# Mutating a minibinder against serine O-acetyltransferase

The target is serine O-acetyltransferase from Microbacteriaceae: MDLQGNVTAGTGAASLTPGAVLRTVLTARYSAVFLYRLSQRTGRWLPFLAGLIKQFNQFLTGADLAWQSSAGSGLVLFHPSGVVIGPDVRLGRDCKIQQGVTLGGLGSSHGAPPASPTIGNRVAVGAGARVIGKIELADDCEVGANAVVTKSGPAGWVAVGIPATWRARSEHRQPQ

The starting binder has 75 residues: DAERRYRALSPEARRNLRVFARFLDENPDIPDPDRGARHFVRYAERAYGLRDPRGRRDVRDLRYLARRYADYLQQ

A model of the two together, with the target as the first chain:
Amino acid sequence: MDLQGNVTAGTGAASLTPGAVLRTVLTARYSAVFLYRLSQRTGRWLPFLAGLIKQFNQFLTGADLAWQSSAGSGLVLFHPSGVVIGPDVRLGRDCKIQQGVTLGGLGSSHGAPPASPTIGNRVAVGAGARVIGKIELADDCEVGANAVVTKSGPAGWVAVGIPATWRARSEHRQPQ
Amino acid sequence: DAERRYRALSPEARRNLRVFARFLDENPDIPDPDRGARHFVRYAERAYGLRDPRGRRDVRDLRYLARRYADYLQQ
């Protein structure tokens, strides 16, 4: 549940006390995800209103989250300011996104299919990183801060640098 | 038969294998492609409980099968 994940991120508490819930609801990180989910649900019936919710969300939190994208449960935007999730971006479950991250397609001209990333489960994207183009990040990837990722990455690997290169993680490290 | 073993993989394991094969195709110059294949096998064993009945991993066989499996899924 997005609420539980964001309560833990903001407070460290595992339980849903009234004070922890109130603080989480008032934080920008939960508001951004809540309005994102609301815009997605609204877009099935009222696309214009979904666009208004997206614009309102961007005004309040600084996050530009296209309602046409998808993300599995457990999405956490630690600091929503400057986060951009373009249309047709797909995220799996339990992804964690830092501030200033861009997940987007290459700008395509007339008639070209969207060239947007597909991102697996439990992927962490560090502050300011760009994940761009029709690429796939498999489950449990990490993207280093300010990395510019334009190539697909295998499960459990780490992308760093500009342009980013993928590196295997240490063998003793377990997916958690 | 290694192909039968890979066909029995979960949908998540098959997707991760396909992305790994795509990564190998996109990055022919990576410094240690065999390390990448071993990492994927260990990941699949821990995450999905997949085991080689013979108890050993031949990295060349797994790399070959990852590429064949990815190509097969694209058909």
């Amino acid at each position: 549940m997005d609420l539980q994940g964001n309560v833990t991120a903001g407070t460290g508490a595992a339980s849903l006390t009234p004070g922890a819930v109130l603080r989480t609801v008032l934080t920008a990180r939960y508001s951004a995800v809540f309005l994102y989910r609301l815009s997605q649900r609204t877009g099935r019936w009222l696309p214009f209103l979904a666009g208004l919710i997206k614009q309102f969300n961007q005004f309040l939190t600084g996050a530009d989250l296209a309602w046409q994208s998808s993300a599995g449960s457990g999405l956490v935007l630690f600091h929503p300011s400057g986060v951009v999730i373009g249309p047709d971006v797909r995220l799996g479950r339990d992804c964690k996104i830092q501030q200033g991250v861009t997940l987007g397609g290459l700008g395509s001209s007339h008639g070209a299919p969207p060239a947007s990333p597909t991102i697996g489960n439990r992927v962490a994207v560090g502050a300011g990183a760009r994940v761009i183009g029709k690429i796939e990040l498999a489950d449990d990837c990490e993207v280093g801060a300010n990395a510019v990722v334009t190539k697909s990455g295998p499960a459990g690997w780490v992308a760093v640098g500009i342009p980013a290169t993928w590196r295997a993680r240490s063998e003793h490290r377990q997916p958690q | 038969d290694a192909e039968r073993r890979y066909r029995a993989l979960s949908p998540e394991a098959r997707r991760n294998l396909r992305v790994f094969a795509r990564f190998l195709d996109e990055n022919p110059d990576i410094p240690d492609p065999d390390r990448g294949a071993r990492h994927f096998v260990r990941y699949a064993e821990r995450a999905y409980g997949l085991r080689d009945p013979r108890g050993r991993r031949d990295v060349r066989d797994l790399r070959y099968l990852a590429r064949r499996y990815a190509d097969y899924l694209q058909q």

Every structure and outcome here is a model's prediction, and none is a laboratory measurement.

## N16I + F23S

On the binder's second helix, N16 hydrogen-bonds to target D139, while F23 rests against target P154, W157 and W166. What happens when the first becomes hydrophobic and the second small and polar?

The mutant is more likely to bind, by the model, and becomes the parent sequence for further mutations. I16 only grazes D139, but S23 hydrogen-bonds to the target backbone at S152 and G153. Binder N27 now reaches target K151 and S152, and binder I30 meets W157. Serine may let the helix settle closer, though this mutant cannot separate the two mutations.

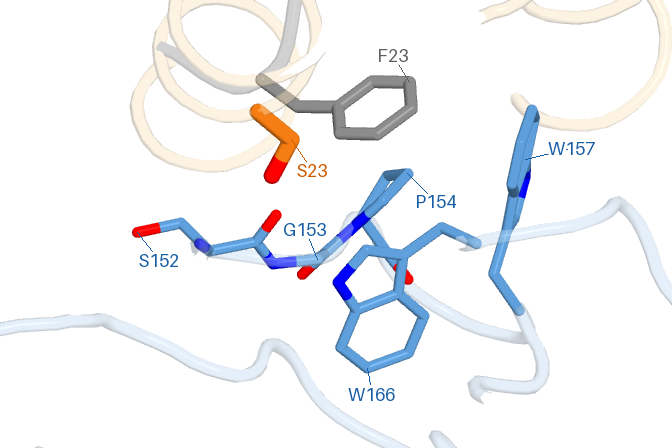
F23S near target S152, G153, P154, W157 and W166, with the old side chain gray, the new one orange and target residues blue. In every panel, a dashed line is a polar contact in that particular model; the description keeps to bonds found in a majority of the models.

## V19I

Binder V19, on the same helix, lies against target E136 and A138. Does one extra carbon matter?

The model finds this mutant more likely to bind, so I19 joins the parent sequence. It touches the same residues as valine, and probably fills the space beside them more completely.

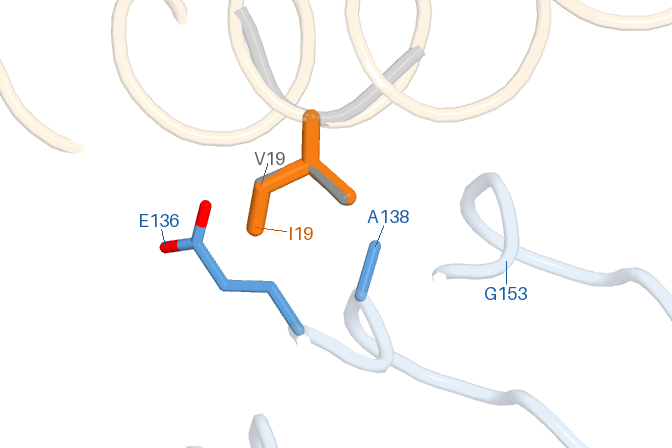
V19I beside target E136, A138 and G153.

## I16N

Binder I16 makes only glancing contact with target D139. How does a return to asparagine compare?

Binding becomes far more likely, by the model, and N16 is kept. It again hydrogen-bonds to the side chain and backbone of D139 and touches target A155, while binder E12 gains a salt bridge to target R122. An amide can donate hydrogen bonds to aspartate, which isoleucine cannot. This suggests that the earlier gain came from F23S, in spite of N16I.

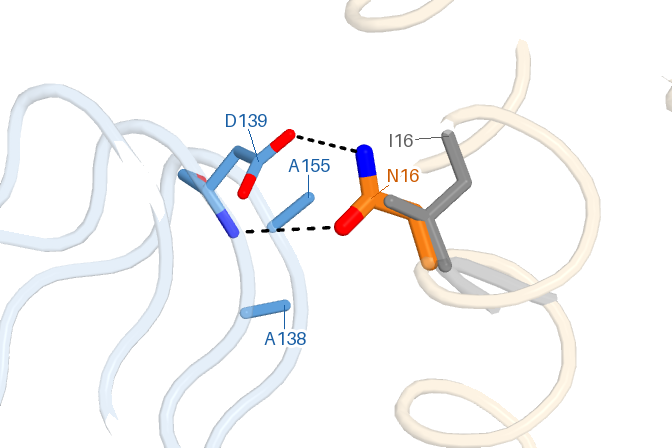
I16N beside target A138, D139 and A155.

## Y43W + L50D

On the binder's third helix, Y43 hydrogen-bonds to target D140 and lies against A155 and G156. Binder L50, in a loop, has no lasting target contact. What do a larger ring and a new negative charge do?

The mutant is about as likely to bind, by the model, and the parent sequence stays. W43 reproduces tyrosine's contacts, plausibly because its ring can also both pack and donate a hydrogen bond. D50 makes no lasting contact, and binder N16 loses touch with A155.

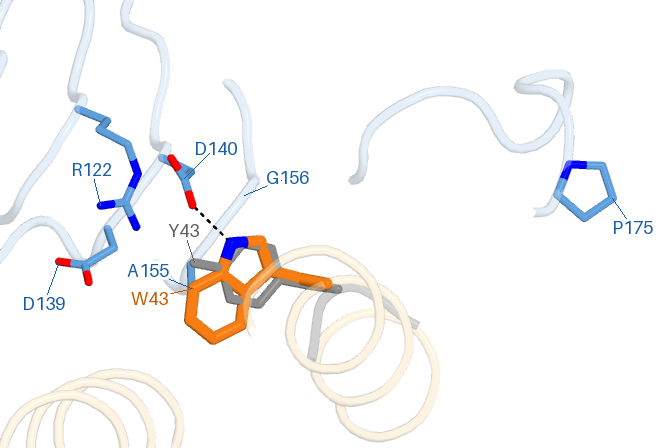
Y43W among target D139, D140, A155 and G156.

## I19T + R35E

Binder I19 sits against target E136 and A138, while binder R35, on the third helix, has no regular partner on the target. How does a hydroxyl at 19 fare alongside a charge reversal at 35?

By the model, the mutant is less likely to bind, and it is dropped. T19 adds a hydrogen bond to E136, and E35 stays unengaged. Binder R42 gains a salt bridge to target E171, but binder R15 loses its own to D139. Hydrophobic bulk may matter more at 19 than a hydrogen bond, although R35E could also be responsible.

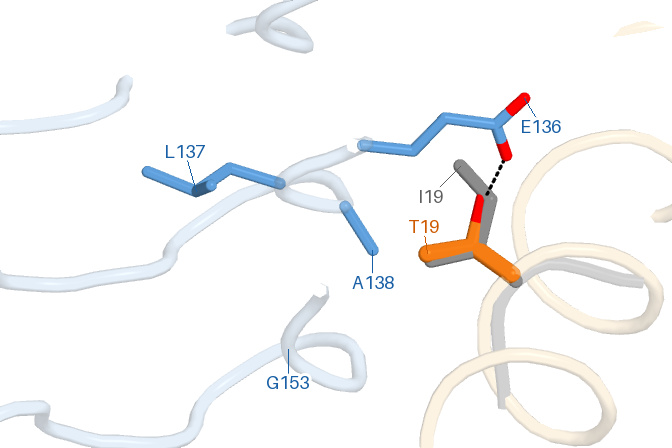
I19T beside target E136, L137 and A138.

## R46T

Binder R46, on the third helix, makes no persistent contact with the target. What follows from replacing it with threonine?

The model rates the mutant far less likely to bind, so R46 stays. T46 has no target partner either, and binder Y43 loses contact with target G156, which hardly explains so large a drop. Threonine's poorer fit in helices or the lost positive charge may contribute.

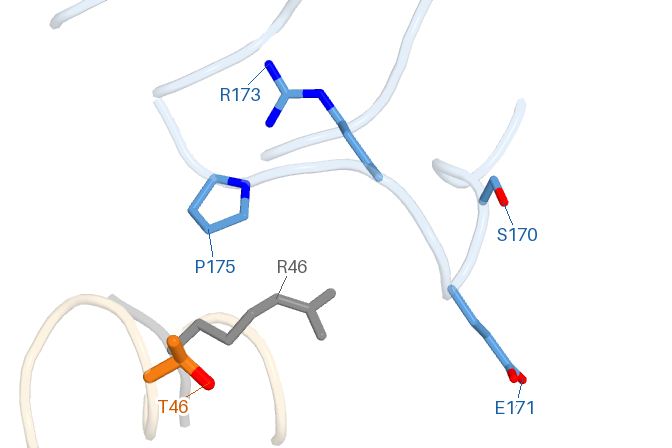
R46T near target S170, E171, R173 and P175.

## I19V + S23V

Binder I19 contacts target E136 and A138, and binder S23 hydrogen-bonds to the target backbone at S152 and G153. What if both become valine?

This mutant is less likely to bind, by the model, and is set aside. V19 keeps the same neighbors, and V23 touches S152, G153 and P154 but has no hydroxyl to offer. Binder R22 and E26 each lose a hydrogen bond to S152 as well. Both mutations may cost something, since valine has already trailed isoleucine at 19.

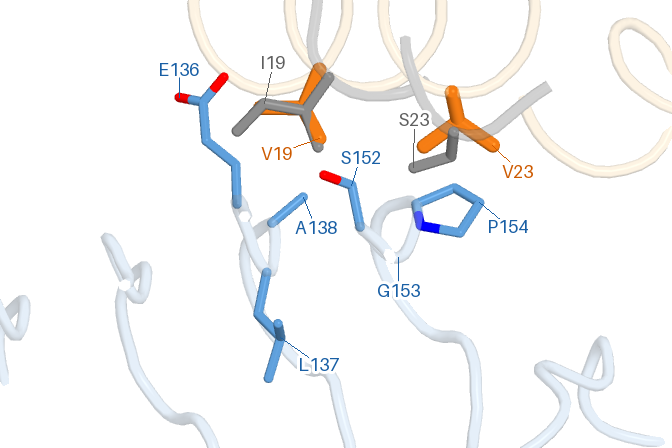
I19V and S23V near target E136, A138, S152, G153 and P154.

## I30L

Binder I30, in the loop between the second and third helices, leans on target W157. Does its isomer leucine behave differently?

Predicted binding becomes less likely, and the parent sequence keeps I30. Yet L30 touches both W157 and W166, and binder R42 gains a salt bridge to target E171. The contacts do not account for the decline.

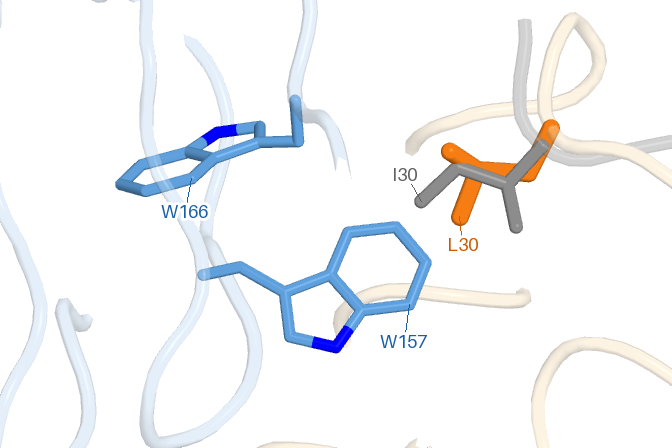
I30L beside target W157 and W166.

## E26L

Binder E26, late in the second helix, hydrogen-bonds to the backbone and side chain of target S152. How does leucine do there?

The mutant is far less likely to bind, by the model, and is discarded. It cannot be placed on the target with confidence, so its contacts are unknown. Leucine's side chain cannot accept hydrogen bonds, and the loss probably removes an anchor at S152.

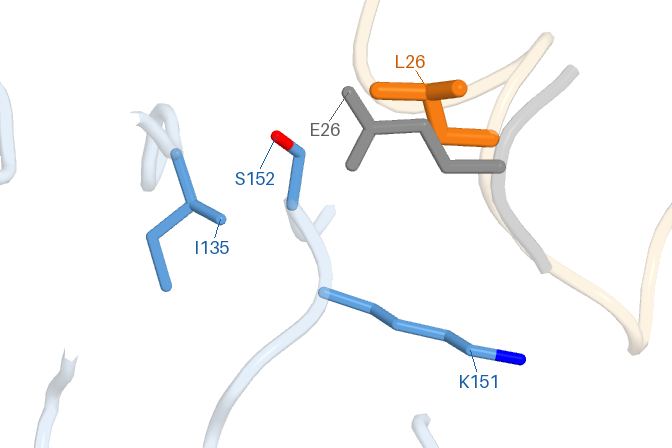
E26L near target I135, K151 and S152.

## F40Y

Binder F40, on the third helix, just brushes target A155. What is the effect of adding a hydroxyl to its ring?

The model makes binding far less likely, and F40 remains. Y40 does rest against A155, so the contacts leave the result unexplained. One possibility is that the hydroxyl is buried without a partner.

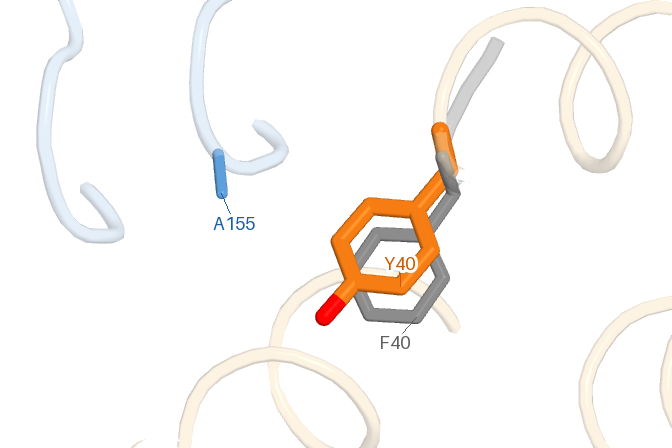
F40Y beside target A155.

## E12D

Binder E12, early in the second helix, forms a salt bridge with target R122 and lies near the similarly charged D139. What does shortening it do?

The likelihood of binding hardly moves, by the model, and the parent sequence is unchanged. D12 loses the salt bridge and remains near D139, which suggests that this bridge contributes little.

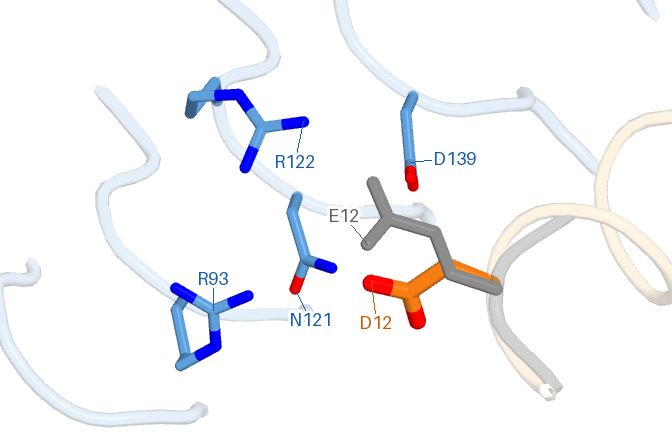
E12D near target R93, N121, R122 and D139.

## I30L + G36V + Y43W

Binder I30 touches target W157, which binder G36 on the third helix only skims. Binder Y43 contacts target D140, A155 and G156. How do two previously tried mutations fare together with a valine at 36?

Together they make a mutant that is more likely to bind, by the model, and it becomes the parent sequence. L30, V36 and binder P31 all meet W157, and L30 also reaches W166. W43 keeps the hydrogen bond to D140 and trades G156 for D139. Binder E12 gains a hydrogen bond to target N121, and binder R42 a salt bridge to E171.

Fuller hydrophobic cover of W157 is a plausible cause. Since I30L hurt alone and Y43W brought no gain alongside L50D, either G36V or the combination may be what counts, but G36V is never tested alone.

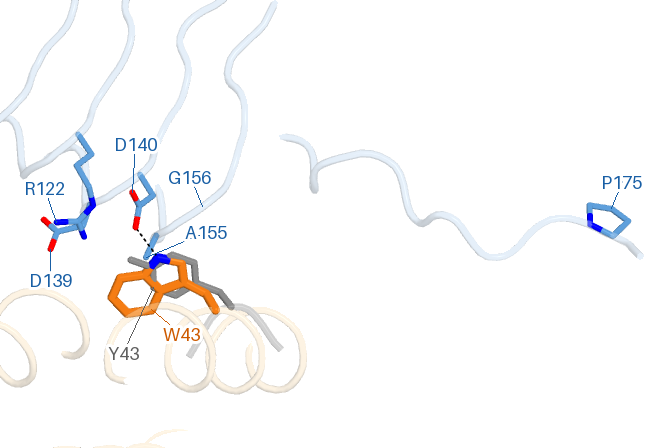
Y43W with target R122, D139, D140, A155 and G156.

## S23F + H39R + W43Y

Binder S23 hydrogen-bonds to the backbone of target S152 and G153. On the third helix, binder H39 touches target W157 and A168 and hydrogen-bonds to E171, while binder W43 covers D139, D140 and A155. What comes of restoring the starting residues at 23 and 43, with arginine at 39?

By the model, this combination is far less likely to bind, and it is not kept. F23 touches P154 and W157 but gives up serine's hydrogen bonds, and binder R22, E26 and N27 lose contacts at K151 or S152. R39 leaves W157 and E171, bonding instead to the backbone of target R169, while Y43 still holds D140. Bulk at 23 may push the helix away, though the blame cannot be divided.

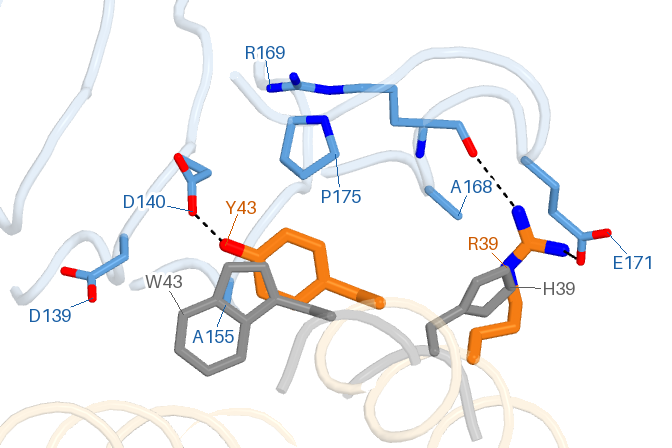
H39R and W43Y near target D139, D140, A155, A168, R169 and E171.

## R18M + L30R

Binder R18, on the second helix, forms a salt bridge with target E136, and binder L30 lies against W157 and W166. What happens when a charge is removed at 18 and introduced at 30?

The mutant is far less likely to bind, by the model, so the parent sequence stands. Neither M18 nor R30 holds a target contact. Binder S23 also loses its backbone hydrogen bonds, and binder N27 leaves K151. Losing either the salt bridge or the hydrophobic patch could loosen the interface.

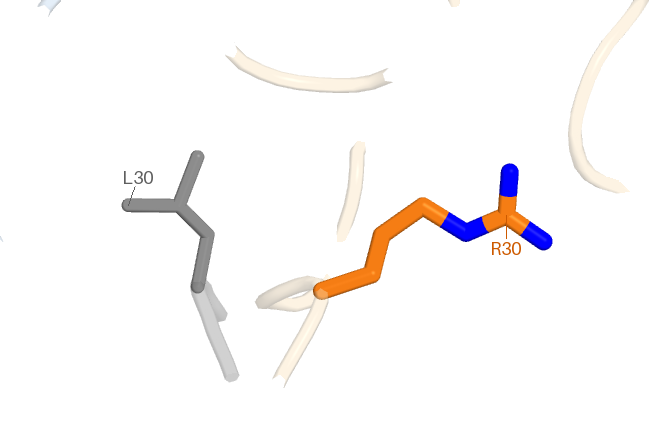
L30R, with the parent binder laid onto the mutant's pose.

## S23T + E26F + R42G

Binder S23 and E26 both hydrogen-bond to target S152, and binder R42, on the third helix, pairs with target E171. How does the binder respond to threonine, phenylalanine and glycine at these sites?

Binding is far less likely, by the model, which finds no reliable placement, and the mutant is dropped. E26F resembles E26L in removing the carboxylate and may be enough to explain this. However, threonine could also crowd position 23, and glycine removes a charge and tends to destabilize helices.

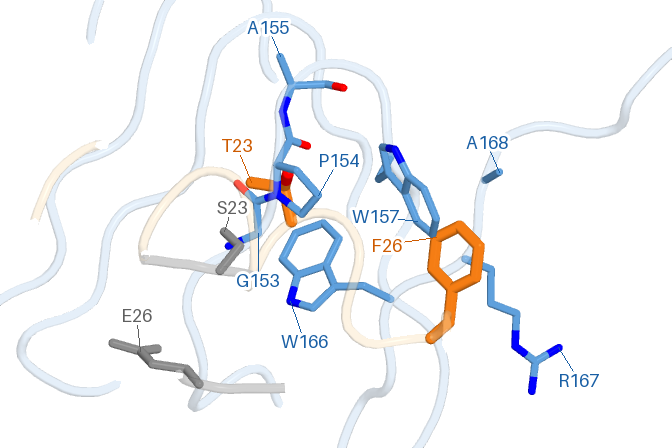
S23T and E26F, with the mutant laid onto the parent's pose, near target G153, P154, W157 and W166.

## What the predictions favor

The best design carries V19I + F23S + I30L + G36V + Y43W. It is far more likely to bind than the starting binder, by the model, and its interface is predicted with confidence.

Its sequence is: DAERRYRALSPEARRNLRIFARSLDENPDLPDPDRVARHFVRWAERAYGLRDPRGRRDVRDLRYLARRYADYLQQ

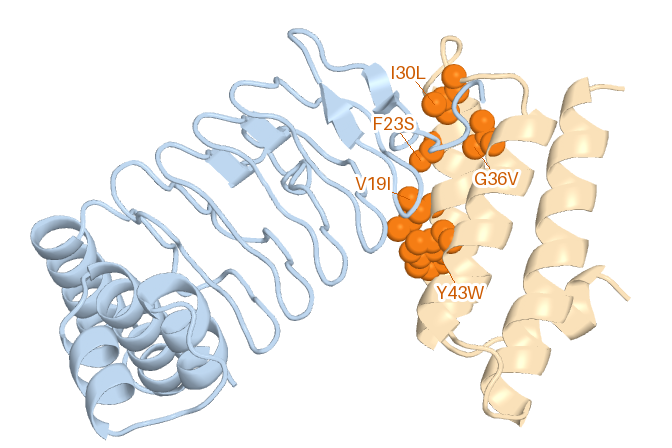
The final complex, with the target pale blue, the binder pale orange and side chains that differ from the start as orange spheres.

The predictions favor a second helix with polar partners for the target's loops. Single mutations give the clearest support to asparagine at binder position 16 for target D139, glutamate at 26 for S152, and isoleucine at 19 against E136 and A138. A small hydroxyl-bearing residue, serine, appears to suit 23, facing the backbone of S152 and G153. Binder R15, R18 and R22 supply positive charges for target D139 and E136.

Around target W157, the model favors hydrophobic cover from binder L30, P31 and V36, with L30 supported only in combination. Binder H39 and R42 engage target E171, and position 43 takes an aromatic ring that can hydrogen-bond to D140.

The predictions argue against hydrophobic replacements at 16 or 26, tyrosine at 40 and threonine at 46, even though the last two replace residues with little target contact. Evidence from combined mutations also discourages bulk at 23, loss of the charge at 18, and arginine at 30 or 39.